Client: The target is the ribosomal processing cysteine protease Prp from a Clostridiales bacterium, with this sequence: MIRIVIWKDTKGNILGFSSEGHAGYEEEGKDIICASISTLFTTAVNALEEQLSWKDFYMVTGNESNFCEVWTPEGITDKERETANVILKTIIRGILDVEESVREEYGSDYLQVTTKTK

The starting design is a 94-residue minibinder: SERMRIKQEFFDALLDFFDGKISVEELREAEAEALRKMAKLDPEDVLQFARNVARAAKYSAEAREVPEEKFRELEEALEEFLEEAEELAEELAA

Here is the predicted structure of the unmutated complex.
């Protein structure tokens, strides 16, 4: 099971998201799910770095846990927040589309997305 | 990159702390090691590095719904981490 948690504030700003786990038993064909989420995470990181020059806003494991997270830094300007929201909302759209496709093809045991408000 | 390795090592320790595999004291050791490595790699960025990492650690704890006692231990350790980073940044700016 891959579990993704998306955090936003009461204004609708995206504060970050986390991803943990594996899509299944490492079966052939299920690696597409992990690859899709990994690509979306990498794209989010690269886009934020390129557009905003942010550092250290994401965390990854060095071991087999397959844990990764993106969190917006403290003290960002309104313009930076607007840009980050566009990038992150785009990535979240992709994550939700993957979740829907996975649910339709394989059921709900492989990928779950939860949204939380702070 | 070396910056990524520093973050990966700290995050691995953080997750071990959440899982009860290491103590908060061992987490503090990992924090100190991360600062030492960051000070060697990019001394001008130590404080910003620490602030961003501390924020990420708190969000991670909330996302994982860690027990309240562990969350309080984490907050105390991160406050000390940030104080150490501030002191180190002042020394390096001299």

How does it sit on the target?

Consultant: Every structure and binding effect here is a computer prediction, not a measurement. The binder lays helices 1 and 3 across the target's strands and neighbouring loops. In the middle, binder F11, L15, A56, Y59 and A63 cover a largely nonpolar patch formed by target W7, M59, F67 and W71. Salt bridges surround it: binder R3 and K7 pair with target D56, and binder D45, E62, R64 and E65 with target K55, K118, E20 and K116, respectively. Each mutant is compared with the parent, meaning the best design so far.

Client: Binder K7, in helix 1, also touches target M59 and hydrogen-bonds to the Y58 backbone. Binder Y59, in helix 3, rests against target W71 and K118. Is K7->R + Y59->F harmful or helpful to the complex?

Consultant: Neither; the prediction is roughly neutral, so the parent stays. Arginine keeps the salt bridge and backbone bond, while phenylalanine lies against target W7 and W71. Both mutations preserve the side chain's character, which probably explains the tolerance.

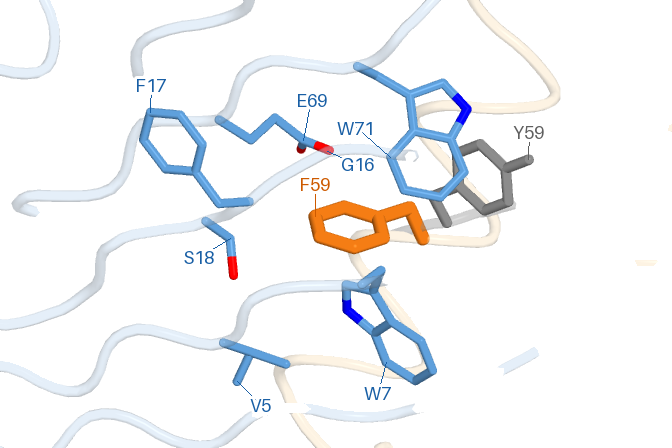
Y59->F is shown near target W7, E69 and W71, with the old side chain gray, the new one orange and target residues blue. Each close-up shows one of several predicted models, with close polar atoms joined by dashes; the text goes by what most predictions agree on, which may be fewer bonds.

Client: Binder D45 pairs with target K55 but lies near the like-charged D56, and binder E65 reaches from a loop to target K116. What happens to binding if we go with D45->Y + E65->Q?

Consultant: Predicted binding gets weaker, and the mutant cannot be placed reliably on the target. Losing acidic partners for the target's lysines is a plausible cause, though the effects of the two mutations cannot be separated.

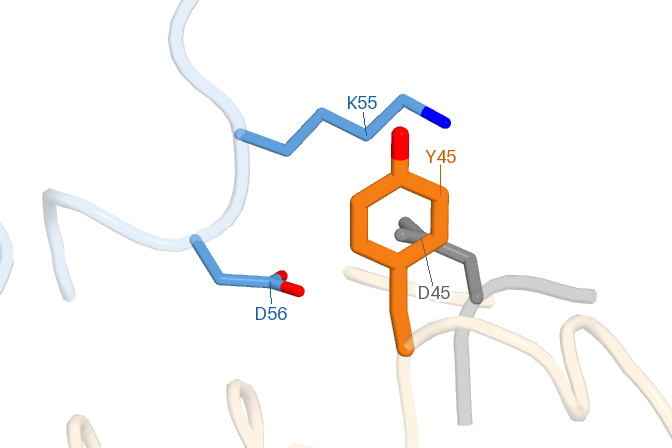
D45->Y is shown beside target K55 and D56.

Client: Binder F11 sits against target M59, V60, T61, F67 and E69. Binder R55 hydrogen-bonds to target T72 and lies along P73 and E74. If we make F11->W + R55->K, do we lose affinity?

Consultant: No, predicted affinity is kept, though the parent is not replaced. Tryptophan hydrogen-bonds to target E69 but gives up V60 and F67, and lysine bonds to the backbone of target T72 and P73. Binder Q8 also loses its packing, so gains and losses may cancel.

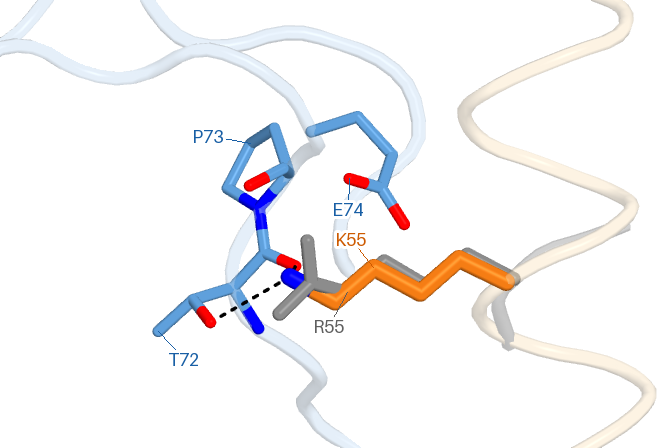
R55->K is shown with target T72, P73 and E74.

Client: Take binder K7 alone, with its links to target D56, Y58 and M59. Evaluate K7->Q: better binder, worse binder, or equivalent?

Consultant: A worse binder, by prediction. Glutamine cannot form the salt bridge, but with no trustworthy model of the complex, it is unclear whether that is the cause.

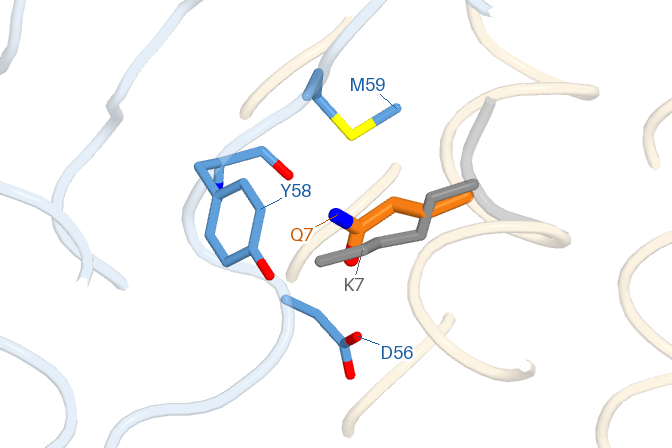
K7->Q is overlaid on the parent's pose near target D56, Y58 and M59.

Client: Binder F49, in helix 3, leans on target D56. Does F49->I leave binding intact?

Consultant: No, it is predicted to impair binding, and the docking becomes uncertain. Isoleucine is still hydrophobic, so the ring's reach or flat shape may be what matters.

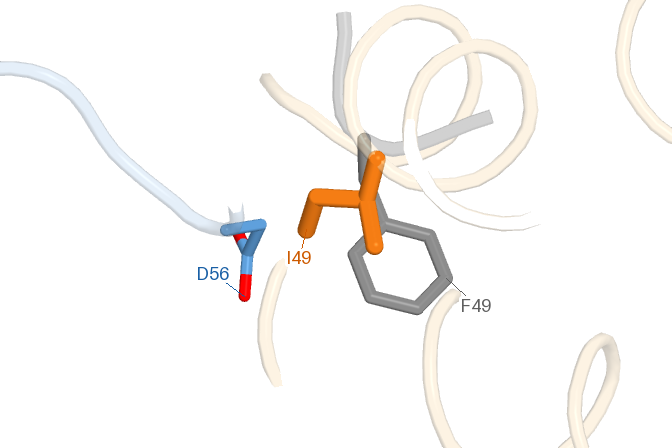
F49->I is shown next to target D56.

Client: Binder E62 and E65 pair with target K118 and K116. Is E62->K + E65->G harmful or helpful to the complex?

Consultant: Harmful, the prediction says, with no dependable bound arrangement. Both acids disappear, and a positive charge would face the target's lysines. Glycine may also loosen the binder's loop, so the blame could be shared.

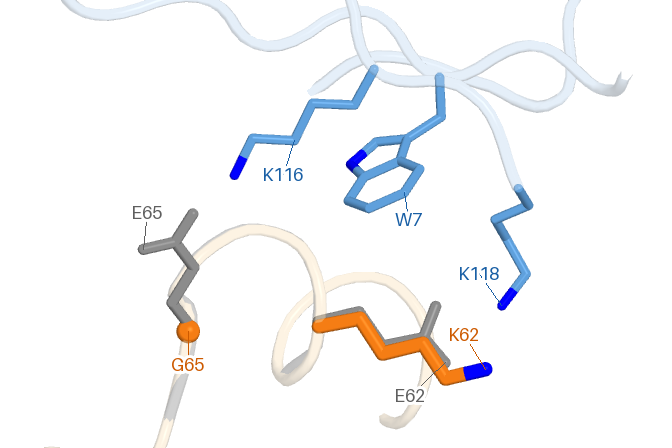
E62->K + E65->G is overlaid on the parent's pose near target W7, K116 and K118.

Client: Back to binder Y59, against target W71 and K118. What happens to binding with Y59->V?

Consultant: It is expected to weaken, and the new contacts are uncertain. Phenylalanine is tolerated here alongside K7->R, which suggests that the ring matters more than the hydroxyl. Valine is probably too short to cover target W71, and it suits helices less well.

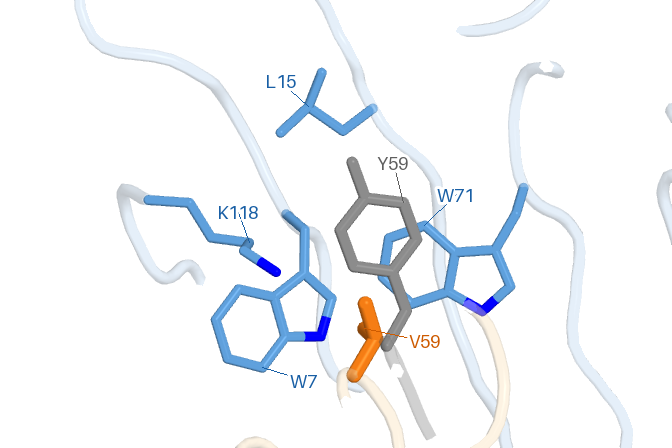
Y59->V is shown among target W7, L15, W71 and K118.

Client: Binder N52, in helix 3, hydrogen-bonds to the backbone of target K55 and touches D56. If we make N52->I, do we lose affinity?

Consultant: Yes, computed affinity falls, and no clear binding mode emerges. Isoleucine's side chain cannot hydrogen-bond, so it may leave a polar backbone group on the target without a partner.

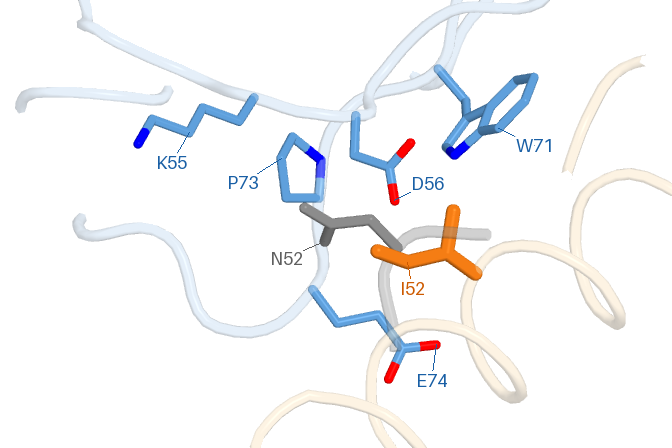
N52->I is shown with target K55, D56 and W71.

Client: Now binder E62 alone, the partner of target K118. Is E62->R a better binder, a worse binder, or equivalent?

Consultant: A worse one in the prediction, with its placement unresolved. Reversing the charge probably turns attraction to target K118 into repulsion, which also fits the mutant containing E62->K.

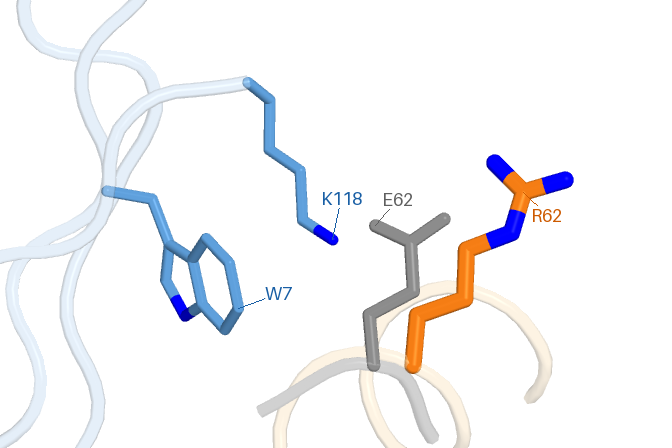
E62->R is shown beside target W7 and K118.

Client: Binder Q8 lies along target V60, T61 and G62, and binder R55 along target T72, P73 and E74. Does Q8->N + R55->I leave binding intact?

Consultant: Yes, predicted binding is essentially untouched, and the parent stays. Asparagine only grazes target V60, while isoleucine contacts E74 without arginine's hydrogen bonds. Binder K7 loses its salt bridge, and binder D12 its hold on target T61 and G62, though binder L15 gains contact with T61. The contacts don't explain why these losses cost so little.

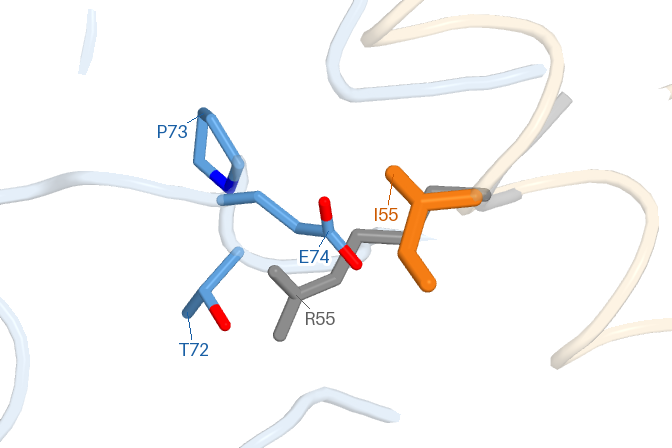
R55->I is shown with target T72, P73 and E74.

Client: In the parent, binder K7 still pairs with target D56. Is K7->D harmful or helpful?

Consultant: Harmful, as computed, and there is no reliable structure to inspect. Aspartate would put a negative charge near target D56, so repulsion is a reasonable guess.

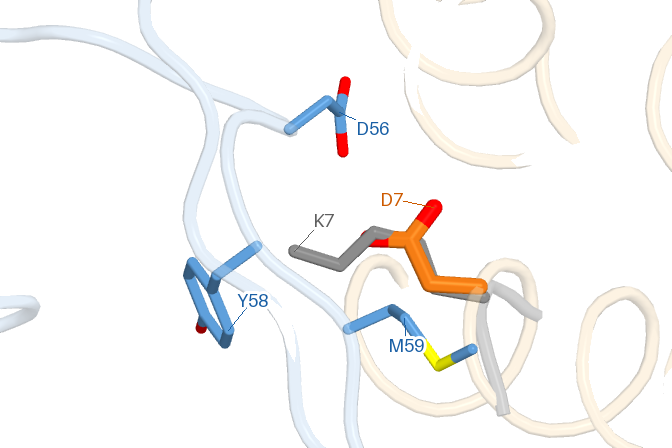
K7->D is shown near target D56, Y58 and M59.

Client: Binder D45 has both the attractive target K55 and the repulsive D56 nearby. What happens to binding if we go with D45->Q?

Consultant: Modelled binding gets weaker, and the binder finds no convincing position. A neutral amide removes attraction and repulsion together, so the salt bridge seems worth more than the nearby like charge costs.

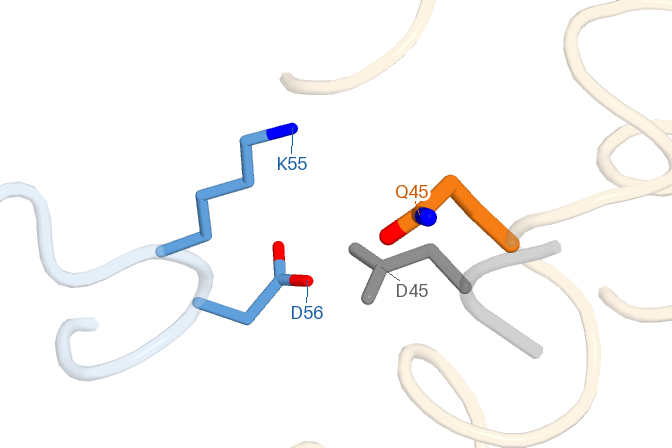
D45->Q is shown beside target K55 and D56.

Client: If we make F49->L, where the binder's ring meets target D56, do we lose affinity?

Consultant: Yes, predicted affinity falls, leaving the geometry in doubt. Leucine suits helices well, yet it loses ground as isoleucine does. That points to the aromatic ring itself, either for touching the target or for supporting the binder's fold.

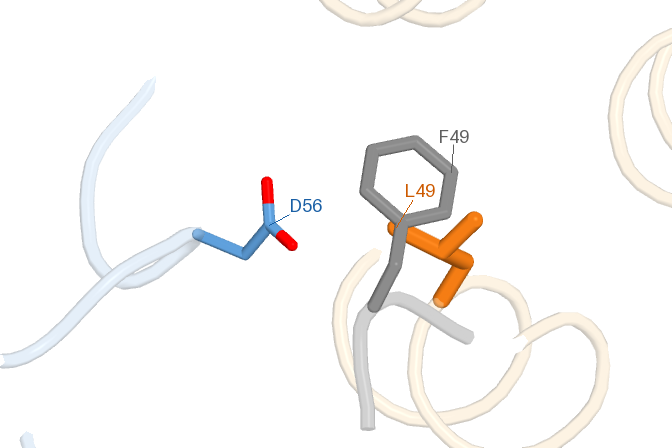
F49->L is shown next to target D56.

Client: Binder D12, in helix 1, touches target T61 and hydrogen-bonds to the G62 backbone. Evaluate D12->N: better, worse, or equivalent?

Consultant: Worse, by prediction, with no well-defined complex. The shape hardly changes, so the carboxylate may simply be a better hydrogen-bond acceptor for this target loop than the amide.

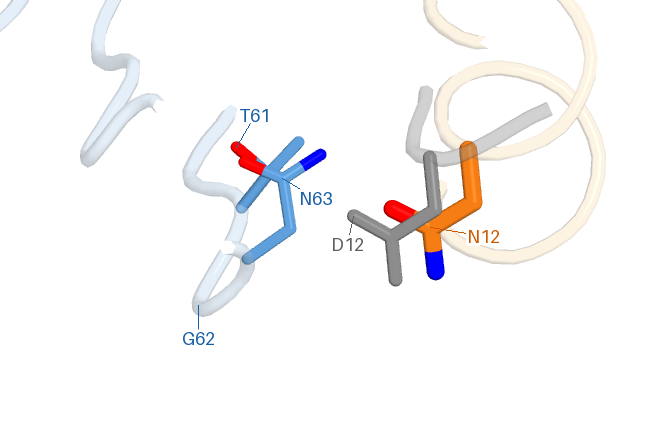
D12->N is shown with target T61, G62 and N63.

Client: Does D45->W, replacing the binder's partner for target K55, leave binding intact?

Consultant: No, it is expected to impair binding, and its contacts cannot be read with confidence. Tyrosine, glutamine and tryptophan differ in size, but all appear in poorer mutants, so the missing negative charge is the likeliest common cause.

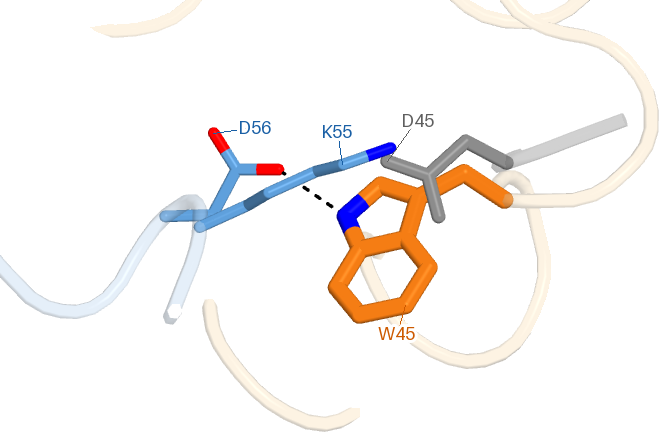
D45->W is shown beside target K55 and D56.

Client: Binder S60, in helix 3, hydrogen-bonds to target E69. Is S60->A harmful or helpful to the complex?

Consultant: Helpful in the prediction, and this mutant becomes the parent. Alanine nestles against target F67. Binder A63 gains contact with target V5 and binder D12 with target N63, while binder Q8 trades its packing for a hydrogen bond to the target's V60 backbone. A small, helix-favoring nonpolar residue probably suits this aromatic neighbourhood better than a hydroxyl that must shed water.

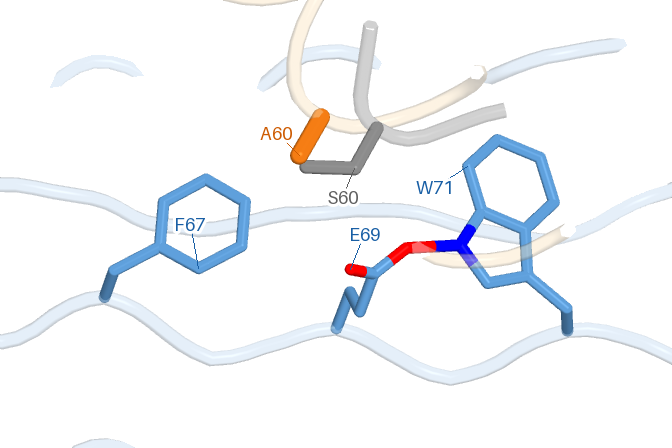
S60->A is shown among target F67, E69 and W71.

Client: In this parent, binder R55 bonds to the target's T72 backbone, touches P73 and forms a salt bridge with E74. Binder A56 only brushes target E69 and W71. What happens to binding with R55->L + A56->G?

Consultant: Predicted binding improves greatly, and both mutations join S60->A in the parent. Leucine lies against target W71 and P73, while glycine remains in light contact with E69 and W71. The backbone of binder N52 now hydrogen-bonds to target W71. Binder N52 also regains its bond to the target's K55 backbone, and binder F49 its contact with target D56. Leucine may offer W71 a better nonpolar surface while glycine lets the helix settle closer, but neither can be credited alone.

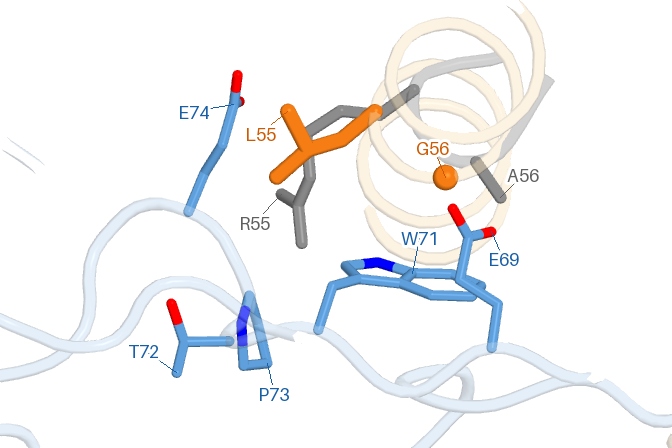
R55->L + A56->G is shown with target E69, W71, T72, P73 and E74.

Client: Binder G56 makes only that light contact with target E69 and W71. If we make G56->F, do we lose affinity?

Consultant: Yes, computed affinity falls sharply, so glycine stays. The ring touches target F57, Y58, M59, E69 and W71, but its neighbours rearrange. Binder K7 loses its salt bridge, F49 loses its contact, and N52 shifts its hydrogen bond from the backbone of target K55 to that of D56. The bulk probably wedges the helix out of its preferred position, despite the added contacts.

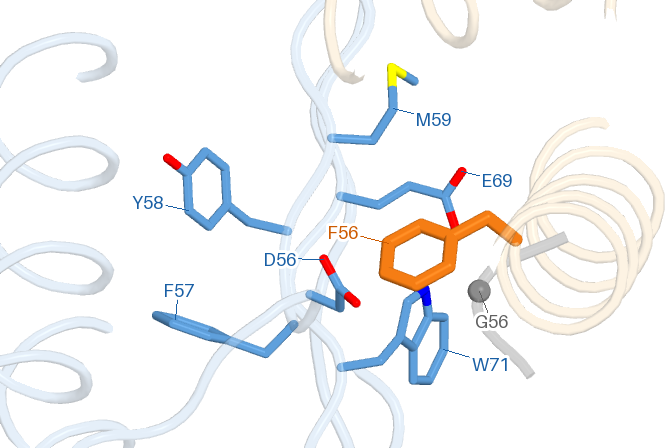
G56->F is shown among target F57, Y58, M59, E69 and W71.

Client: Binder K7 pairs with target D56 and bonds to the Y58 backbone in this parent too. Does K7->N leave binding intact?

Consultant: Yes, and it is predicted to improve it, so the mutation is carried forward. Asparagine gives up those bonds and only skims target Y58 and M59. Elsewhere, binder F11 reaches target W71, binder D12 hydrogen-bonds to target T61 and the G62 backbone, and binder D45 no longer sits close to target D56. A short, neutral side chain may let helix 1 seat better. The poorer K7->Q and K7->D mutants come from a different parent, so the surrounding mutations could matter as much as length or charge.

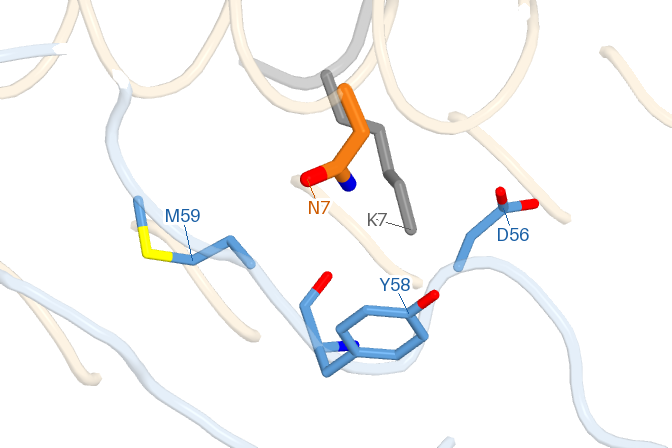
K7->N is shown near target D56, Y58 and M59.

Client: Which design comes out best overall?

Consultant: The one carrying K7->N + R55->L + A56->G + S60->A. It is predicted to bind far better than the starting design, and its interface is modelled with confidence. Its sequence is: SERMRINQEFFDALLDFFDGKISVEELREAEAEALRKMAKLDPEDVLQFARNVALGAKYAAEAREVPEEKFRELEEALEEFLEEAEELAEELAA

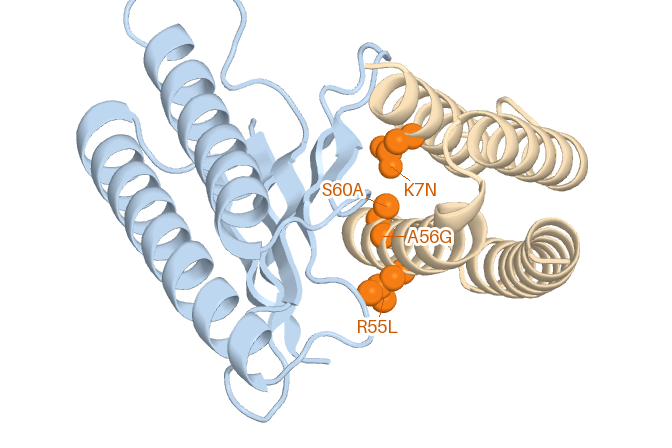
The whole final complex is shown with the target pale blue, the binder pale orange and the side chains that differ from the start as orange spheres.

Client: So what does this target want from a binder?

Consultant: The predictions favor a close-fitting nonpolar centre. Binder F11, L15, L55, Y59, A60 and A63 cover the patch around target W7, M59, F67 and W71. Aromatic rings are favored at binder positions 49 and 59, alanine at 60, and leucine at 55 together with glycine at 56.

Around that centre, they favor matched polar groups. Binder Q8, D12 and N52 hydrogen-bond to the target's backbone, acids at binder positions 45, 62 and 65 face target K55, K118 and K116, and binder R3 and R64 pair with target D56 and E20. The case for E65 rests on paired mutations, and that for the arginines on contacts alone. Binder position 7 needs no salt bridge in the final design, where asparagine is preferred to lysine.

The predictions argue against bulk at binder position 56, aliphatic replacements at 49, 52 or 59, removing the acid at 12 or 45, a positive charge at 62, and a negative charge at 7.